# Tuning a minibinder against a MarR family regulator

The target is a MarR family DNA-binding transcriptional regulator from Eubacteriales, or possibly one domain of it: MREIIAEDLLTFLPAFYKKLMKGISITGISKQQLWLLHLVENYDEKPMSYYSEKMMIPKSNLTSISEKLIQDGLIERVFDPKDRRVILLKITEKGRAFLKECKQKSKQDILKKLEVLDENDIKKLGQLFDELKIIFNKLD

The starting design is a 64-residue minibinder: SDEDMSDEERRRKRRIVKIAYKSYKFLTGFKITEAEFAKHVPGLTAAQAIKRFLKSMLEFFLLF

Binder helices 1 and 3 lie against a target helix that runs from acidic E3 and E7 to largely nonpolar L10, P14 and Y17. The binder also meets the target around W35 and H38, and its helix 2 covers the target loop carrying M56 and I57.

All structures and binding outcomes here come from computation, not experiment. Mutations always refer to the binder, and each design is compared with the parent sequence, the best one so far.

## 1. I32V+F37L+A47L

Problem: What does I32V+F37L+A47L do to the starting design?

Solution: Predicted affinity is far lower, and the binder cannot be placed reliably. In the parent, binder F37 rests on target M56, binder I32 grazes the same loop, and binder A47 makes no lasting contact. Losing the aromatic ring may matter, but the effects cannot be separated.

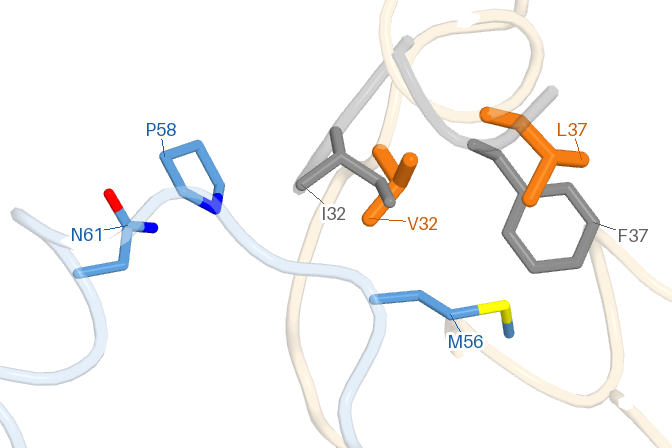
I32V and F37L, with old side chains in gray, new ones in orange, and target M56, P58 and N61 in blue. Only one of the repeated predictions is pictured each time, with dashes for its possible hydrogen bonds; the text follows the consensus of the predictions, so the two can differ.

## 2. R12H

Problem: How does R12H, in helix 1, fare?

Solution: It is predicted to be neutral. A salt bridge to target E3 gives way to a hydrogen bond and packing with that residue, apparently a fair exchange. The parent stays.

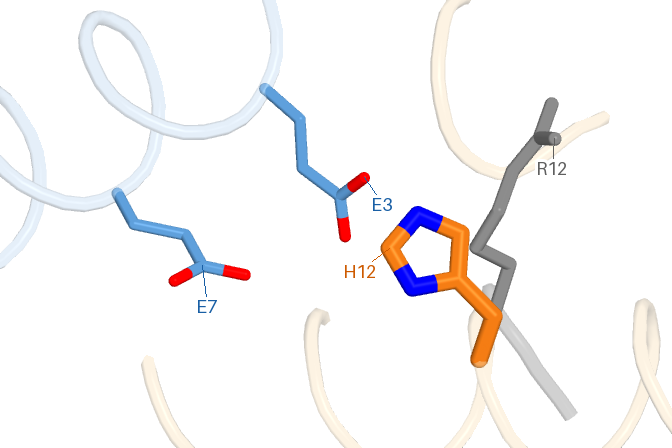
R12H beside target E3 and E7.

## 3. S23Y

Problem: What follows from S23Y, further along helix 1?

Solution: The calculation disfavors it and finds no dependable binding mode. The serine hydrogen-bonds to the backbone of target L10 and sits against target P14, a space probably too tight for tyrosine.

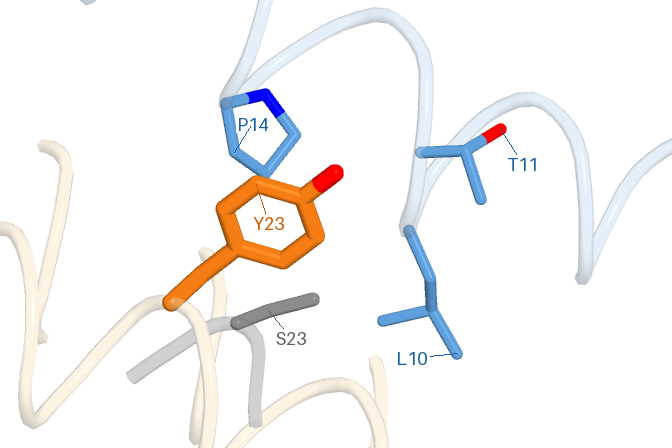
S23Y with target L10, T11 and P14.

## 4. R15P+S23R+F30Y

Problem: How does R15P+S23R+F30Y compare with the parent sequence?

Solution: It is computed to be strongly unfavorable, leaving the binder's placement uncertain. Proline cannot keep the salt bridge to target E7 and may distort helix 1. Arginine may crowd the serine's site, and tyrosine brings a hydroxyl to a mostly nonpolar patch. Any of these could contribute.

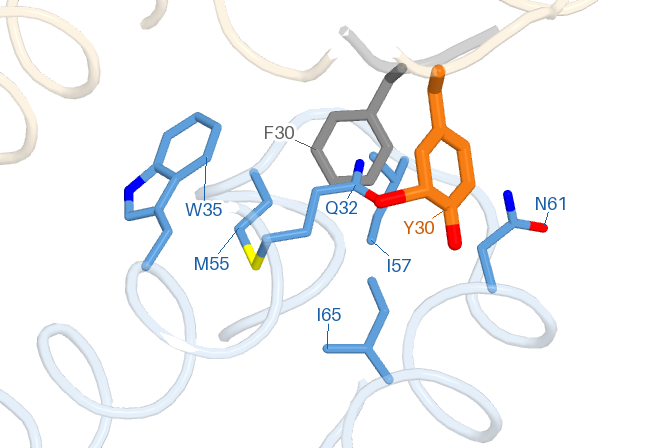
F30Y among target Q32, W35, M55, I57, N61 and I65.

## 5. I16E

Problem: What is the effect of I16E, in helix 1?

Solution: It is predicted to weaken binding, and no trustworthy complex emerges. The isoleucine lies against target E7, so a glutamate here plausibly meets charge repulsion.

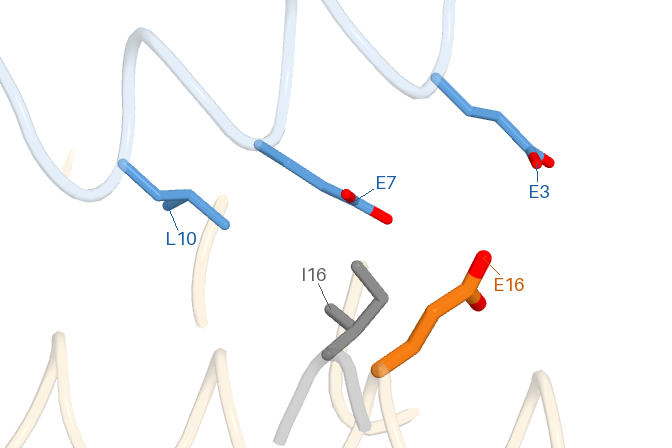
I16E laid onto the earlier design's pose, with target E3, E7 and L10.

## 6. L63A

Problem: What does L63A do at the end of helix 3?

Solution: Predicted affinity is higher. Leucine touches target L34 and H38, whereas alanine touches target W35 and H38. Other contacts rearrange, with binder E59 reaching target L39 and binder F61 trading target Y17 and F129 for M21. The smaller side chain may let the helix settle better. This design becomes the parent sequence.

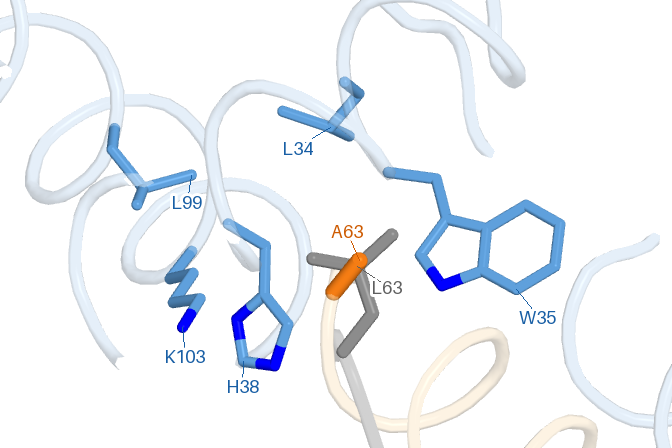
L63A with target L34, W35, H38, L99 and K103.

## 7. V41F

Problem: How does V41F, in the loop after helix 2, fare?

Solution: It is predicted to strengthen binding greatly. Valine hardly reaches target M56, while phenylalanine packs against it, and aromatic rings generally pair well with methionine. Binder I16 and F53 also gain contact with target L10, suggesting a snugger fit overall. V41F joins L63A in the parent sequence.

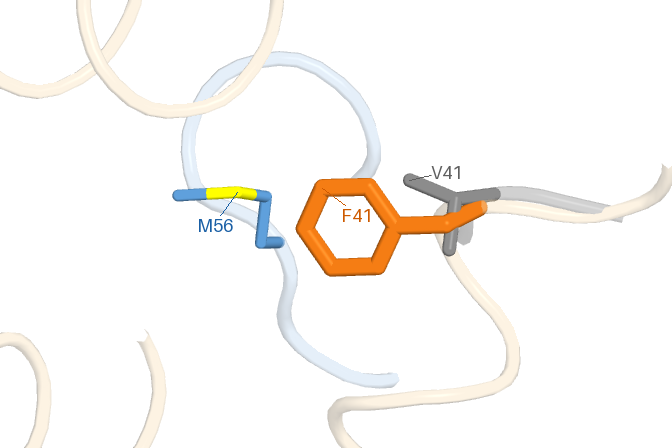
V41F beside target M56.

## 8. F26I+F41S+E59D

Problem: What comes of F26I+F41S+E59D?

Solution: The combination is predicted to be deleterious. Binder I26 still touches target P14, but serine gives up target M56, and the shorter aspartate loses the hydrogen bonds to target H38 and Y43. Either loss could explain the result.

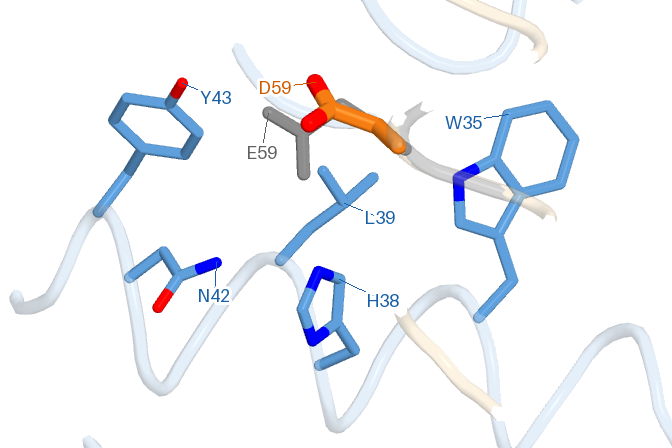
E59D with target W35, H38, L39, N42 and Y43.

## 9. K51I

Problem: What does K51I change in helix 3?

Solution: Predicted affinity is about the same. Lysine hydrogen-bonds to the backbone of target L139 and D140 and forms a salt bridge with the latter, which isoleucine only brushes. These contacts seem to add little, and the parent is retained.

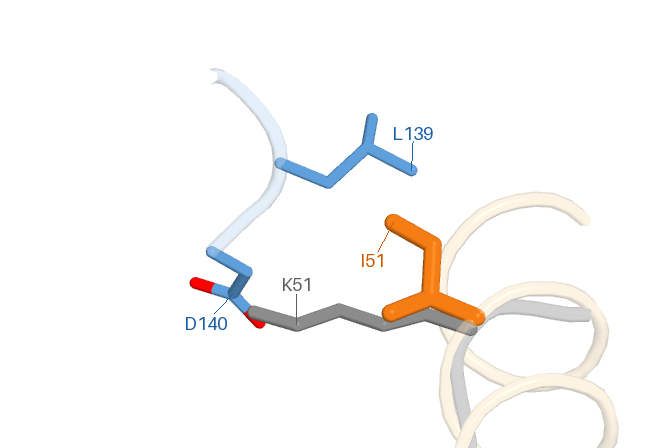
K51I near target L139 and D140.

## 10. I19V+F37L+H40R

Problem: How does I19V+F37L+H40R compare?

Solution: It is strongly disfavored by the calculation. Valine withdraws from target E7 and L10, while leucine still meets target M56. Arginine rests on target P58, abandoning histidine's hydrogen bonds to target E53 and the M56 and I57 backbone. That loss is a plausible cause, though it is not tested alone.

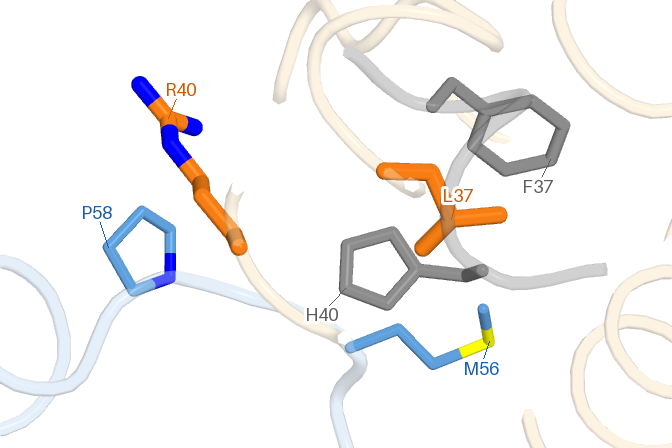
H40R and F37L with target M56 and P58, the old binder laid onto the new pose.

## 11. R15K

Problem: What happens with R15K?

Solution: The calculation is essentially indifferent, so the parent stays. Lysine keeps the salt bridge to target E7 and also pairs with target E3, which binder R12 releases. The charges appear simply to swap partners.

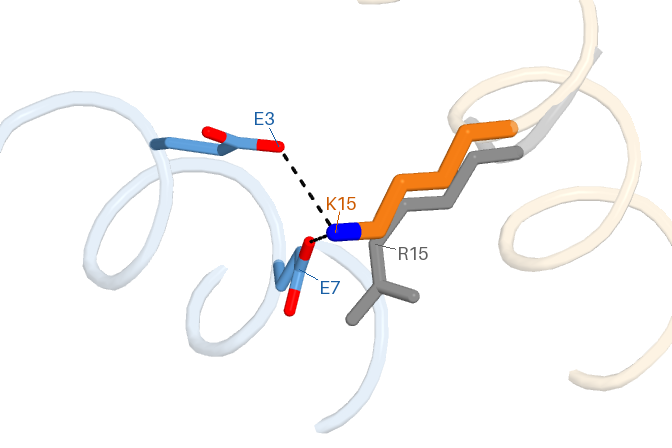
R15K beside target E3 and E7.

## 12. A63K

Problem: How does helix 3 respond to A63K?

Solution: Predicted affinity is much lower. Lysine adds contact with target K31 and W35, but binder E59 loses its hydrogen bond to target H38, and binder F53 leaves target L13. Extra bulk, and positive charge near target K31, may unseat the helix.

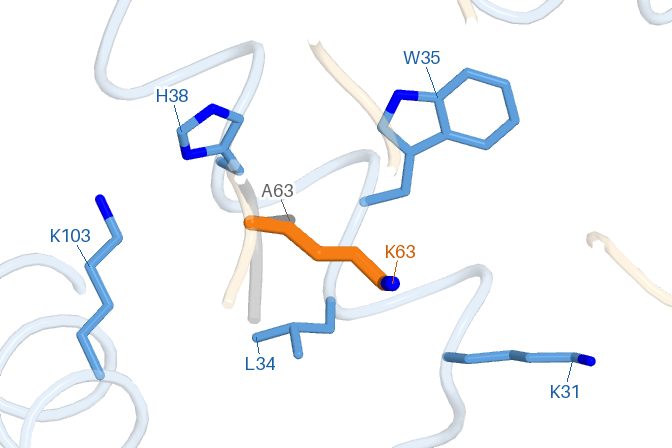
A63K among target K31, L34, W35, H38 and K103.

## 13. F64A

Problem: What does F64A do at the binder's C-terminus?

Solution: It is computed to be unfavorable. Phenylalanine nestles among target Y17, M21, I26 and L34, of which alanine reaches only M21, probably leaving a hydrophobic pocket underfilled.

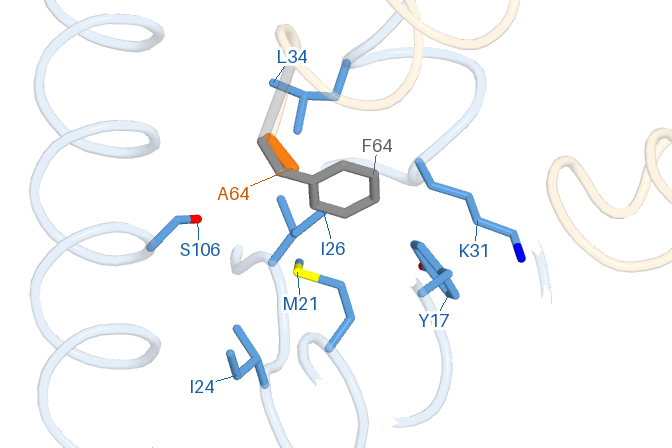
F64A with target Y17, M21, I24, I26, K31, L34 and S106.

## 14. I19Y+T28H+H40I

Problem: What is the effect of I19Y+T28H+H40I?

Solution: Together they are predicted to weaken binding sharply. The binder shifts, and tyrosine and the new histidine find fresh partners, including target A15 and M55, respectively. Yet isoleucine cannot keep the hydrogen bonds of binder H40, and binder S23 parts from target L10 and P14. The new contacts apparently fail to compensate.

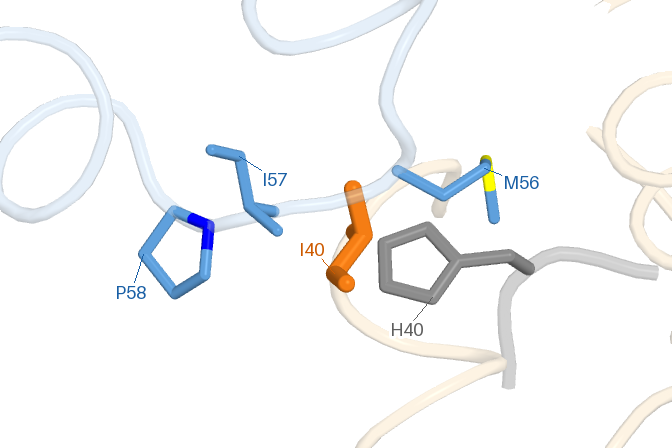
H40I with target M56, I57 and P58, the old binder laid onto the new pose.

## 15. I16E

Problem: How does I16E fare in a parent carrying V41F+L63A?

Solution: Predicted affinity is again lower. Glutamate scarcely meets target L10, where isoleucine packs, and neighboring binder R15 loses its salt bridge to target E7. Both results suggest that a negative charge here suits this acidic stretch poorly.

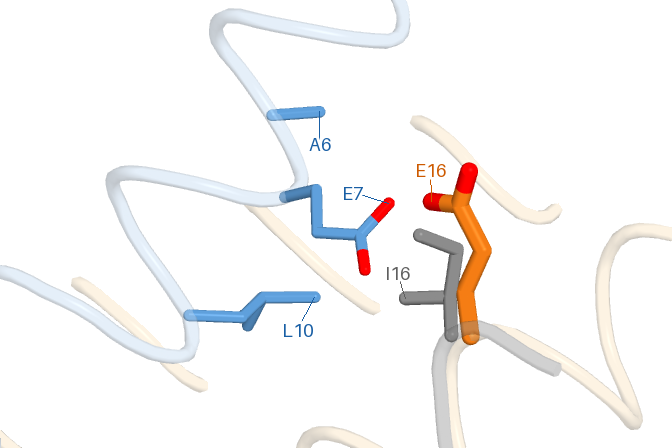
I16E with target A6, E7 and L10.

## 16. L27M+F30M+R52K

Problem: What follows from L27M+F30M+R52K?

Solution: The set is predicted to be beneficial. Binder M27 keeps leucine's contacts and adds target P14 and a backbone hydrogen bond to target Y17. Binder M30 holds phenylalanine's partners except target M55, and binder K52 preserves the salt bridge to target E53. Flexible methionines may fit these surfaces better, though no single mutation can be credited. All three enter the parent sequence.

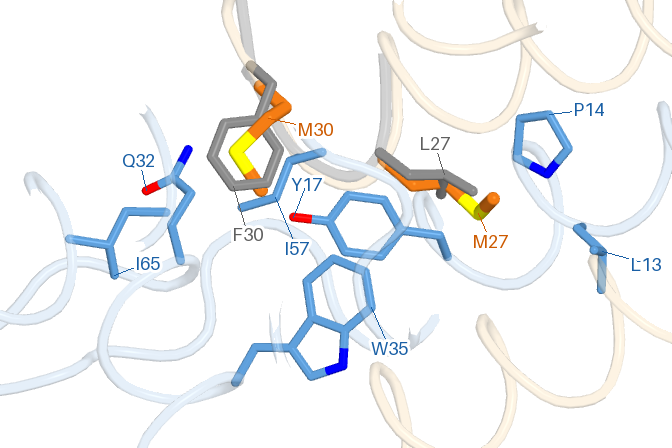
F30M and L27M with target L13, P14, Y17, Q32, W35, I57 and I65.

## 17. M30I

Problem: What does M30I do in the loop after helix 1?

Solution: It is computed to be neutral. Isoleucine loses target I65 but still covers target Q32, W35 and I57, which seems sufficient. The parent keeps methionine.

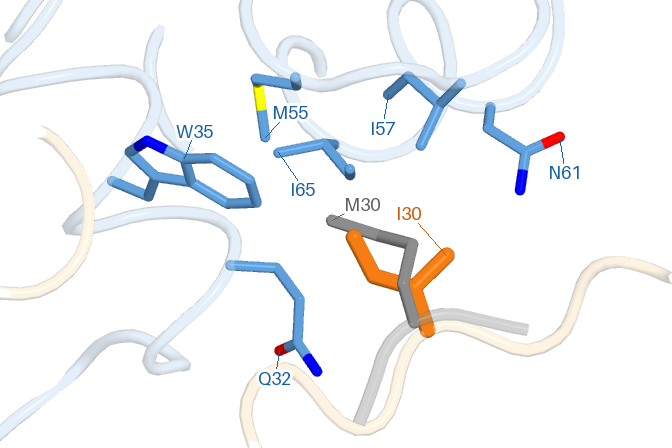
M30I among target Q32, W35, M55, I57, N61 and I65.

## 18. A63R

Problem: How does A63R compare with the parent sequence?

Solution: It is disfavored by the calculation. Arginine adds target W35 to alanine's partners, while binder L62 loses its backbone hydrogen bond to target K103 and binder F64 slips off target I26. Leucine, lysine and arginine all trail alanine here, pointing to size as the shared problem.

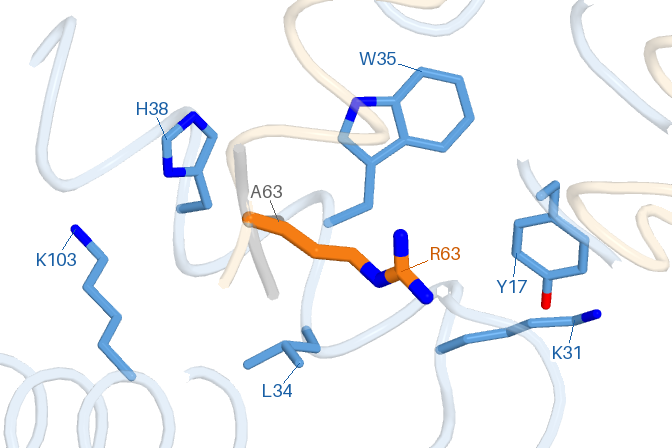
A63R with target Y17, K31, L34, W35, H38 and K103.

## What this target wants from a binder

Design 16 is the best overall, with far higher predicted affinity than the start. It carries L27M+F30M+V41F+R52K+L63A: SDEDMSDEERRRKRRIVKIAYKSYKFMTGMKITEAEFAKHFPGLTAAQAIKKFLKSMLEFFLAF

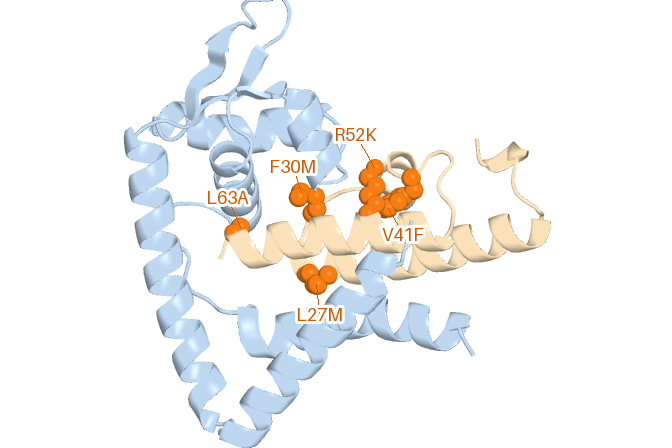
The final complex, with the target in pale blue, the binder in pale orange, and side chains that differ from the start as orange spheres.

The predictions favor a largely hydrophobic interface with well-matched side chain sizes. The clearest evidence supports an aromatic ring at binder position 41 against target M56, a large nonpolar residue at 64 near target M21 and L34, and a small one at 63 beside target H38. Methionine suits binder position 27, though it is tested only in combination, and either methionine or isoleucine serves at 30.

Among polar contacts, the calculation favors a small hydrogen-bonding serine at binder position 23. Binder H40 and E59 also look worth keeping, on the weaker evidence of combined mutations. Binder positions 12 and 51 tolerate the substitutions tried, and 15 accepts either arginine or lysine opposite target E7.

The predictions argue against glutamate at binder position 16, bulk at 23 or 63, and trimming 64 to alanine.